User: The target is a fungal small ribosomal subunit protein uS17c, possibly just one domain of it.

Its sequence is: MRQNFKGIVVSSGLMKKTVKVKVIRKILHPKVHKLITLHKNYLAHDEGSVCKNGDLVRIEACRPLSARKRFSVAEILQKAKISQDTIDQANDLTLNK

The starting minibinder, 82 residues long, is: SLNNQLIAIIQLIYKTDDQEILYILWSRAVKLAMRMIKEGEKEKADNQMIIAEILVEDKKKDKKKYDKPYIKFMKLMQKANQ

The two are predicted to dock like this:
């Protein structure tokens, strides 16, 4: 199985068919209750140029397309979306009234 | 649905810069995600928490207090994956 990560598109449209994906990983330290946060941006190939900033994607290792582009977008898990109805629901839950 | 409620909380996290509100929203998001795991929606919970993590990491100032609720989520997710 090829190495894959889930991450958020943080830039698109600057390079042809290429997106930058931010990946955060958290590791629980085995000896103490301490959380180690690791993050890295990966360049990923977006053949259809369909990814937009804020999209949640799965990227998958592929043969090198350039010196720095070794991943491709395998799946868009969730499109970025903000709606007023969704915000109103969250306000109700937060205010508890 | 729980997933829609969690999505809405994440949108509020995106819009707020108030540190007290940010922690309240984070704590709420973690609780909703844990309920989603218990109701059999662990993949959706994982996806939303990845989004929430990235947004909160950019905004939080007291980094250590956010860890405690998240560790509970991680342990529950690990058990759900066994």
């Amino acid at each position: 199985m090829r190495q894959n990560f889930k991450g958020i598109v943080v830039s698109s449209g600057l390079m042809k068919k290429t997106v930058k994906v931010k990946v955060i990983r958290k590791i629980l330290h085995p000896k103490v209750h301490k959380l180690i946060t690791l993050h890295k941006n990966y360049l990923a190939h977006d053949e259809g140029s369909v990814c937009k900033n804020g999209d949640l994607v799965r990227i998958e290792a592929c043969r090198p397309l350039s010196a720095r582009k070794r991943f491709s977008v395998a799946e868009i898990l969730q499109k970025a979306k903000i709606s007023q109805d969704t915000i109103d629901q969250a306000n109700d839950l937060t205010l508890n009234k | 649905s729980l997933n829609n409620q969690l999505i809405a909380i994440i949108q509020l996290i995106y819009k707020t810069d108030d540190q007290e509100i940010l922690y309240i929203l984070w704590s709420r998001a973690v609780k909703l995600a844990m309920r989603m795991i218990k109701e059999g929606e662990k993949e959706k919970a994982d996806n939303q928490m990845i989004i929430a993590e990235i947004l909160v990491e950019d905004k939080k100032k007291d980094k250590k207090k956010y860890d405690k609720p998240y560790i509970k989520f991680m342990k529950l997710m690990q058990k759900a994956n066994q």

What is the site like?

Advisor: It lies mostly on the target's strands, where hydrophobic Ile8, Ile24, Leu28, Leu35 and Leu56 sit among Lys6, Lys22 and Lys26. Binder helices 3 and 4 cover this surface, while helix 1 reaches a target helix around Ala90. All structures and binding effects here are computed, not measured.

User: What does editing binder Ile54 to His do?

Advisor: This mutant scores above the start and becomes the parent sequence. On helix 3, histidine rests against target Ile8, Lys22 and Ile24, just as isoleucine does, while binder Tyr70 loses touch with target Leu35. A flat, partly polar ring may suit this mixed patch, though the contacts don't establish why.

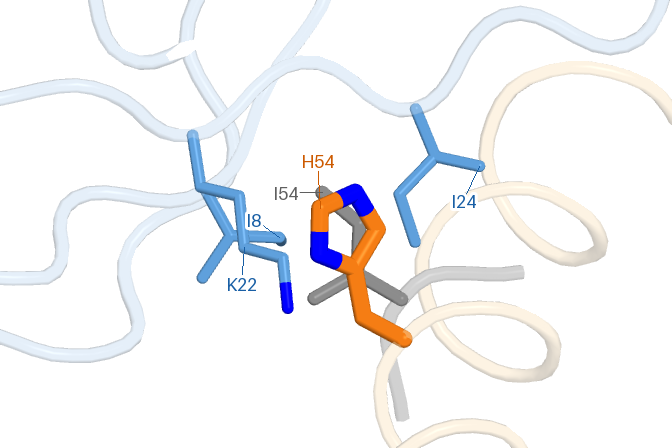
Ile54 to His beside target Ile8, Lys22 and Ile24, with the old side chain gray, the new one orange and target residues blue. Each close-up shows one of several predicted models, with close polar atoms joined by dashes; only those that persist from model to model count as bonds in the text.

User: What about Glu53 to Arg with Lys75 to Phe?

Advisor: Predicted binding is greatly reduced. On helix 3, Arg53 hydrogen bonds to the backbone of target Ile24 but gives up glutamate's salt bridge to target Lys26. On helix 4, position 75 touches target Leu28 either way. Charge reversal beside a lysine is a plausible cause, but neither edit is isolated.

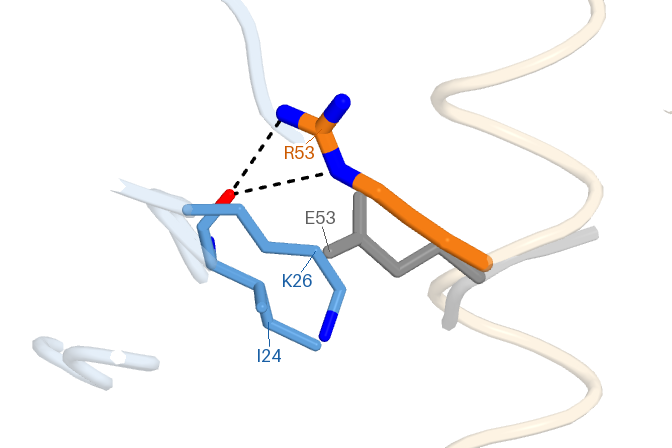
Glu53 to Arg, with target Ile24 and Lys26.

User: And Ile51 to Val with Glu53 to Trp?

Advisor: The pair comes out behind in the prediction. Val51, on helix 3, still meets target Leu56. Trp53 lies against target Lys26 without a salt bridge, and both it and binder Glu57 lose contact with target Ile24. Losing the acid may matter, although the smaller valine could contribute.

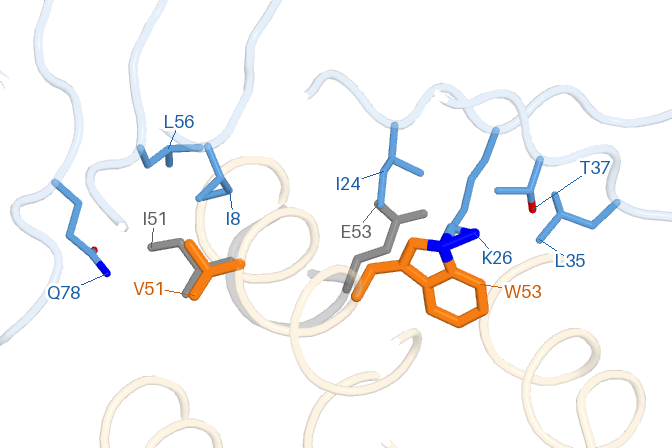
Glu53 to Trp and Ile51 to Val, with target residues including Ile24, Lys26 and Leu56.

User: How do Asp67 to Lys and Ile71 to Lys fare together?

Advisor: The calculation disfavors them. Both helix 4 positions keep their target contacts, 67 with Leu35 and 71 with Leu28 and Leu35, and Lys71 adds a hydrogen bond to the backbone of target His33. Putting positive charges against leucines on a lysine-rich surface may cost more than that bond returns.

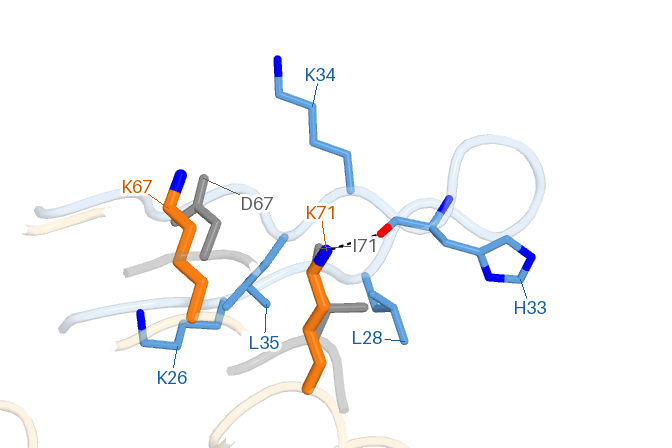
Ile71 to Lys and Asp67 to Lys, near target Leu28, His33 and Leu35.

User: What happens with Asn4 to Pro and Tyr66 to Ile?

Advisor: Predicted binding is improved, and both edits join His54 in the parent sequence. Neither position 4 on helix 1 nor position 66 on helix 4 holds a lasting target contact, before or after. Elsewhere, binder Lys63 gains a hydrogen bond to the backbone of target Leu35, and binder Lys60 no longer sits near the like charge of target Lys26. The benefit seems indirect and cannot be assigned to either edit.

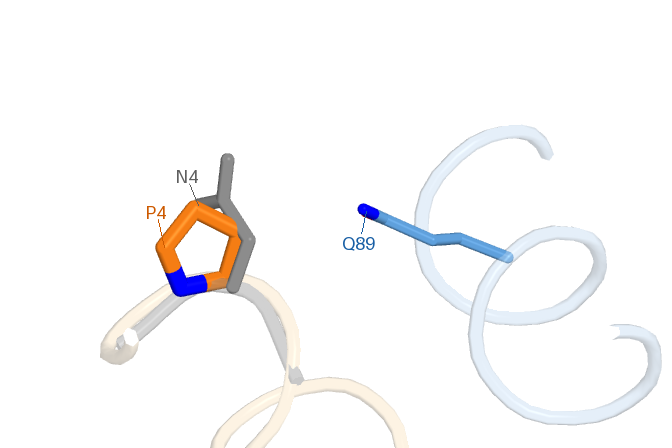
Asn4 to Pro near target Gln89, with the old binder laid onto the new pose.

User: What if His54 goes to Arg?

Advisor: The mutant scores far below the parent sequence. Of histidine's packing partners, arginine keeps only target Ile8, and it brings a positive charge close to target Lys22. The binder shifts, parting its Glu57 from target Ile24 and breaking its Lys63 hydrogen bond. Repulsion and extra length are likely reasons.

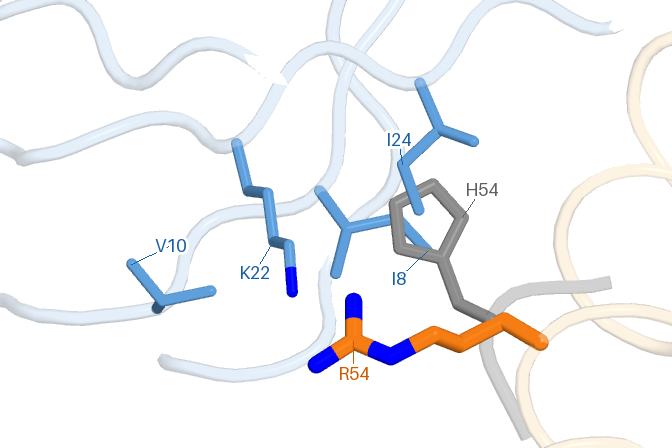
His54 to Arg, with target Ile8, Val10, Lys22 and Ile24.

User: And Ile50 to Thr?

Advisor: Predicted binding is essentially unchanged, and the parent sequence keeps Ile50. Threonine meets the same target residues from helix 3, Lys6 and Leu56, and binder Asn47 picks up target Leu77. A smaller branched side chain apparently suffices.

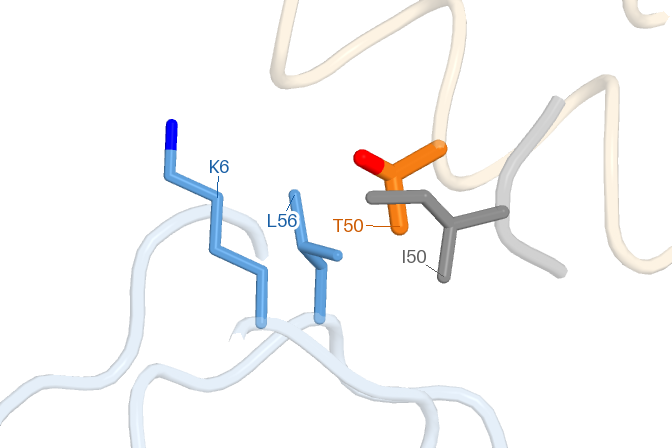
Ile50 to Thr, with target Lys6 and Leu56.

User: What does Lys72 to Pro do?

Advisor: The predicted effect is strongly negative. Proline touches target Lys26, whereas lysine has no regular partner. However, binder Lys63 and Asp67 lose target Leu35, binder Asp46 loses its salt bridge to target Lys6, and binder Lys61 nears target Lys22. Proline lacks a backbone amide hydrogen and probably distorts helix 4.

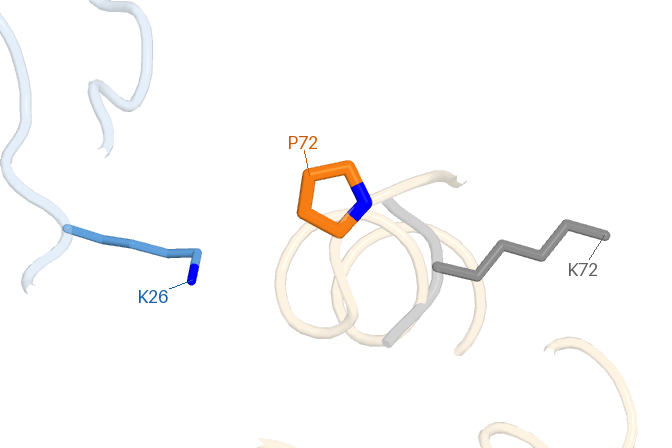
Lys72 to Pro near target Lys26, with the old binder laid onto the new pose.

User: How about Glu57 to Thr?

Advisor: It comes out far behind in the prediction. From helix 3, Glu57 lies against target Ile24 and His39 and forms a salt bridge with target Lys26. Threonine keeps none of this, and binder His54 also loses target Lys22 and Ile24. Glutamate's reach and charge both seem useful here.

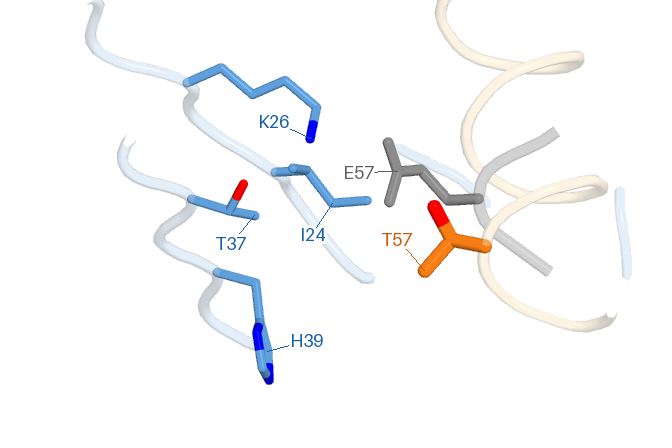
Glu57 to Thr, with target Ile24, Lys26, Thr37 and His39.

User: And Ala8 to Arg?

Advisor: The mutant scores about level with the parent sequence, which stays as it is. Alanine on helix 1 touches target Ala90, while arginine finds no stable partner, suggesting that this contact contributes little.

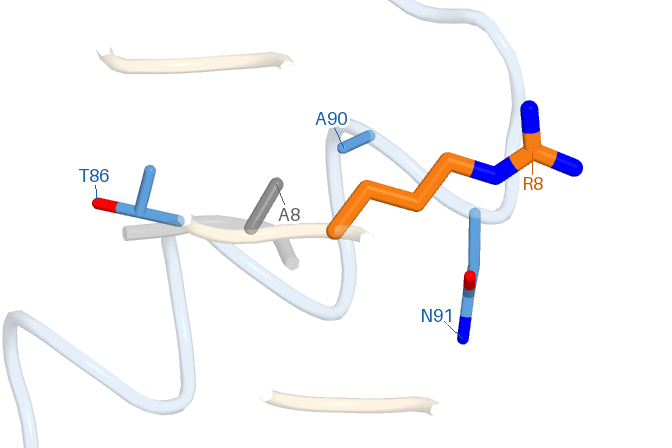
Ala8 to Arg, with target Thr86, Ala90 and Asn91.

User: What comes of Ile51 to Gln?

Advisor: Predicted binding is reduced. Isoleucine contacts target Leu56 and Gln78. Glutamine leaves the leucine and hydrogen bonds to Gln78, while binder Gln48 loses its own bond to that residue. The edit appears to swap one hydrogen bond for another at the expense of hydrophobic packing.

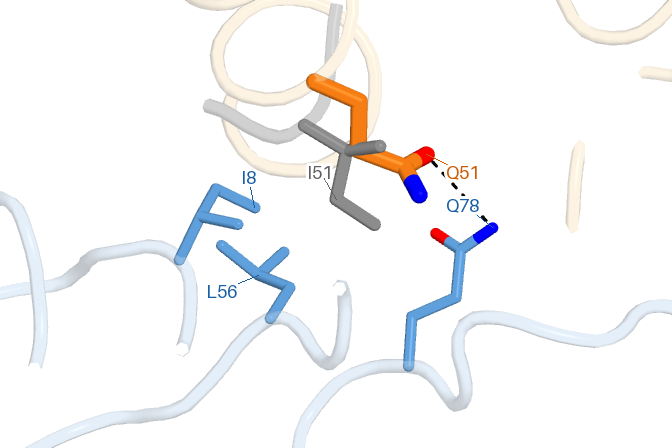
Ile51 to Gln, with target Ile8, Leu56 and Gln78.

User: What about Tyr14 to Arg with Leu76 to Ala?

Advisor: The predicted effect is roughly neutral, and neither is kept. These positions, on helices 1 and 4, have no sustained target contact in either form. Binder Tyr70 regains target Leu35 without evident benefit.

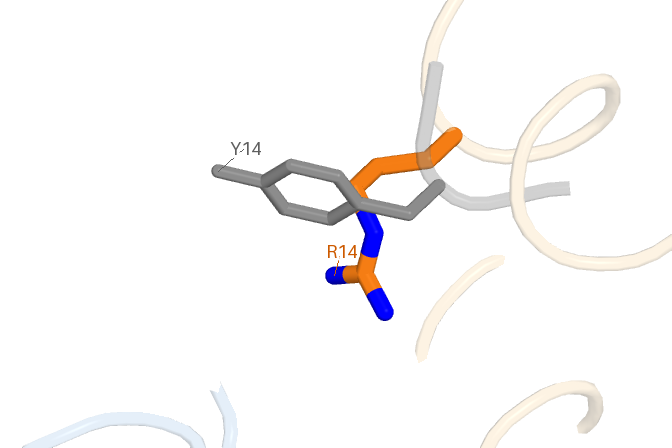
Tyr14 to Arg, with no target residue close enough to draw.

User: And Glu53 to Tyr with Asp67 to Val?

Advisor: The calculation strongly disfavors this mutant. Position 53 moves from target Lys26 to Ile24, and position 67 from target Leu35 to Thr37. In the shifted pose, binder Glu57 leaves target Ile24 and switches its salt bridge from target Lys26 to Lys22, and binder Lys63 loses its hydrogen bond. Either edit could drive the rearrangement.

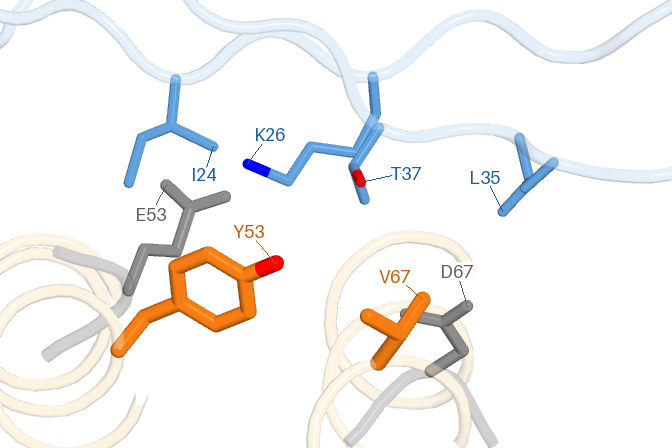
Glu53 to Tyr and Asp67 to Val, with target Ile24, Lys26, Leu35 and Thr37.

User: How does Lys75 to Thr fare?

Advisor: It comes out about even in the prediction, so Lys75 stays. Lysine only grazes target Leu28 and His33, and threonine holds neither, so there is probably little to lose.

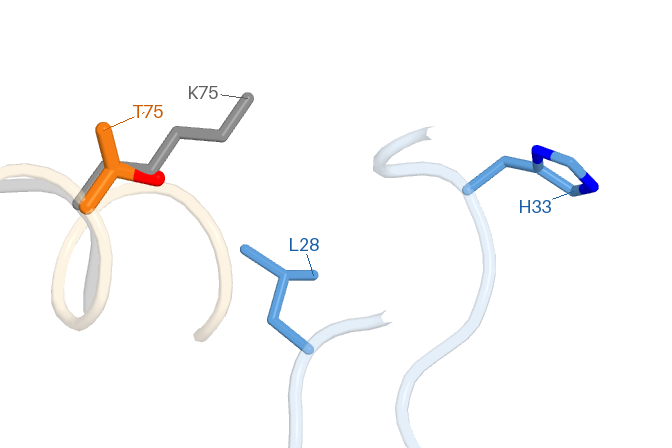
Lys75 to Thr, with target Leu28 and His33.

User: What about Ala8 to Gly with Lys15 to Met?

Advisor: Predicted binding is about the same, and the pair is not carried forward. Glycine drops the contact with target Ala90, which again looks dispensable. Position 15, also on helix 1, has no consistent partner with either side chain.

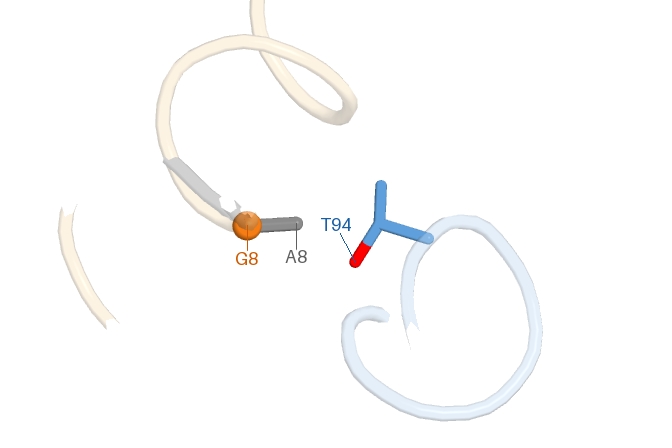
Ala8 to Gly near target Thr94, with the old binder laid onto the new pose.

User: And Tyr70 to Arg?

Advisor: This mutant scores below the parent sequence. On helix 4, arginine keeps tyrosine's contact with target Lys26, adds target Leu35 and hydrogen bonds to target Thr37. Those gains don't explain the result, though a positive charge beside Lys26 or loss of the aromatic ring might.

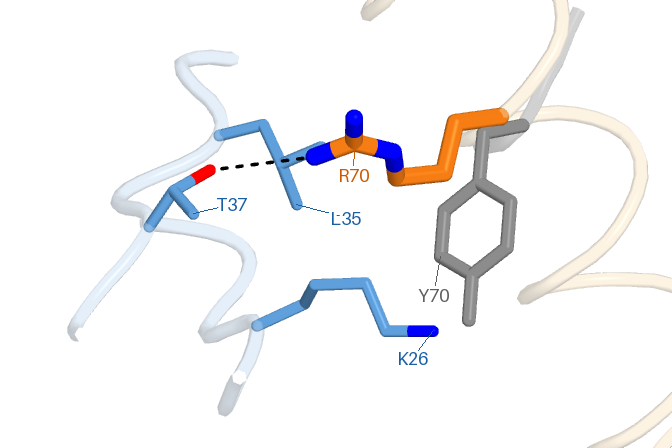
Tyr70 to Arg, with target Lys26, Leu35 and Thr37.

User: What does Lys15 to Gln do?

Advisor: The calculation shows no clear preference, and Lys15 remains. As with methionine there, neither side chain engages the target steadily.

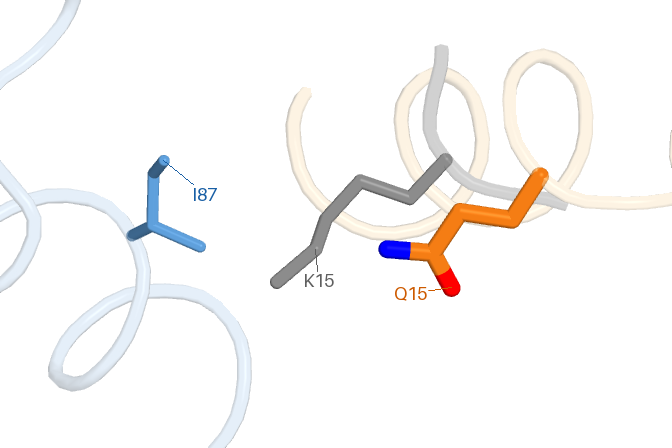
Lys15 to Gln, with target Ile87.

User: How about Gln11 to Ile with Asp46 to Trp?

Advisor: The predicted effect is negative. On helix 1, Ile11 loses glutamine's faint contact with target Ile82 and Ile87. On helix 3, Trp46 leans on target Lys6 in place of aspartate's salt bridge, and binder Gln48 loses its hydrogen bond to target Gln78. These polar losses may be responsible, but the two edits cannot be separated.

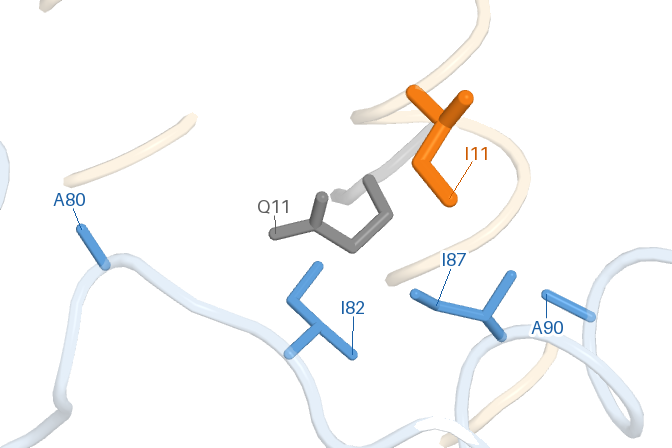
Gln11 to Ile, with target Ala80, Ile82, Ile87 and Ala90.

User: Which design is best overall?

Advisor: The one carrying Ile54 to His, Asn4 to Pro and Tyr66 to Ile. It scores far above the start, and its interface is predicted with confidence.

Its sequence is: SLNPQLIAIIQLIYKTDDQEILYILWSRAVKLAMRMIKEGEKEKADNQMIIAEHLVEDKKKDKKKIDKPYIKFMKLMQKANQ

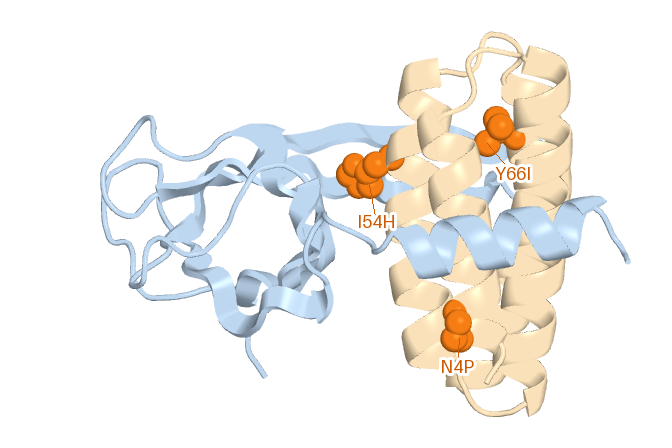
The whole final complex, with the target pale blue, the binder pale orange and side chains that differ from the start as orange spheres.

User: What does this target want from a binder?

Advisor: The predictions favor an interface carried by helices 3 and 4, with acids facing the target's lysines and hydrophobic side chains on its leucines. Single edits give the clearest support to Glu57 reaching target Lys26, histidine at 54 against target Ile8, Lys22 and Ile24, and a hydrophobic residue at 51 on target Leu56. Tyrosine is preferred to arginine at 70. Binder Asp46, Glu53, Asp67 and Ile71 also look worth keeping, though that evidence comes from paired edits, as does the support for Pro4 and Ile66.

In the best model, binder Glu43, Asp46 and Asn47 engage target Lys6, binder Gln48 hydrogen bonds to target Gln78, and binder Lys63, Asp67, Ile71 and Met74 gather around target Leu35. Binder positions 8, 14, 15 and 76 tolerate the changes tried, and 50 and 75 accept threonine.

The predictions argue against new positive charges near target Lys22 and Lys26, proline within helix 4, and trading interface acids for bulky aromatics. An added hydrogen bond does not by itself improve predicted binding.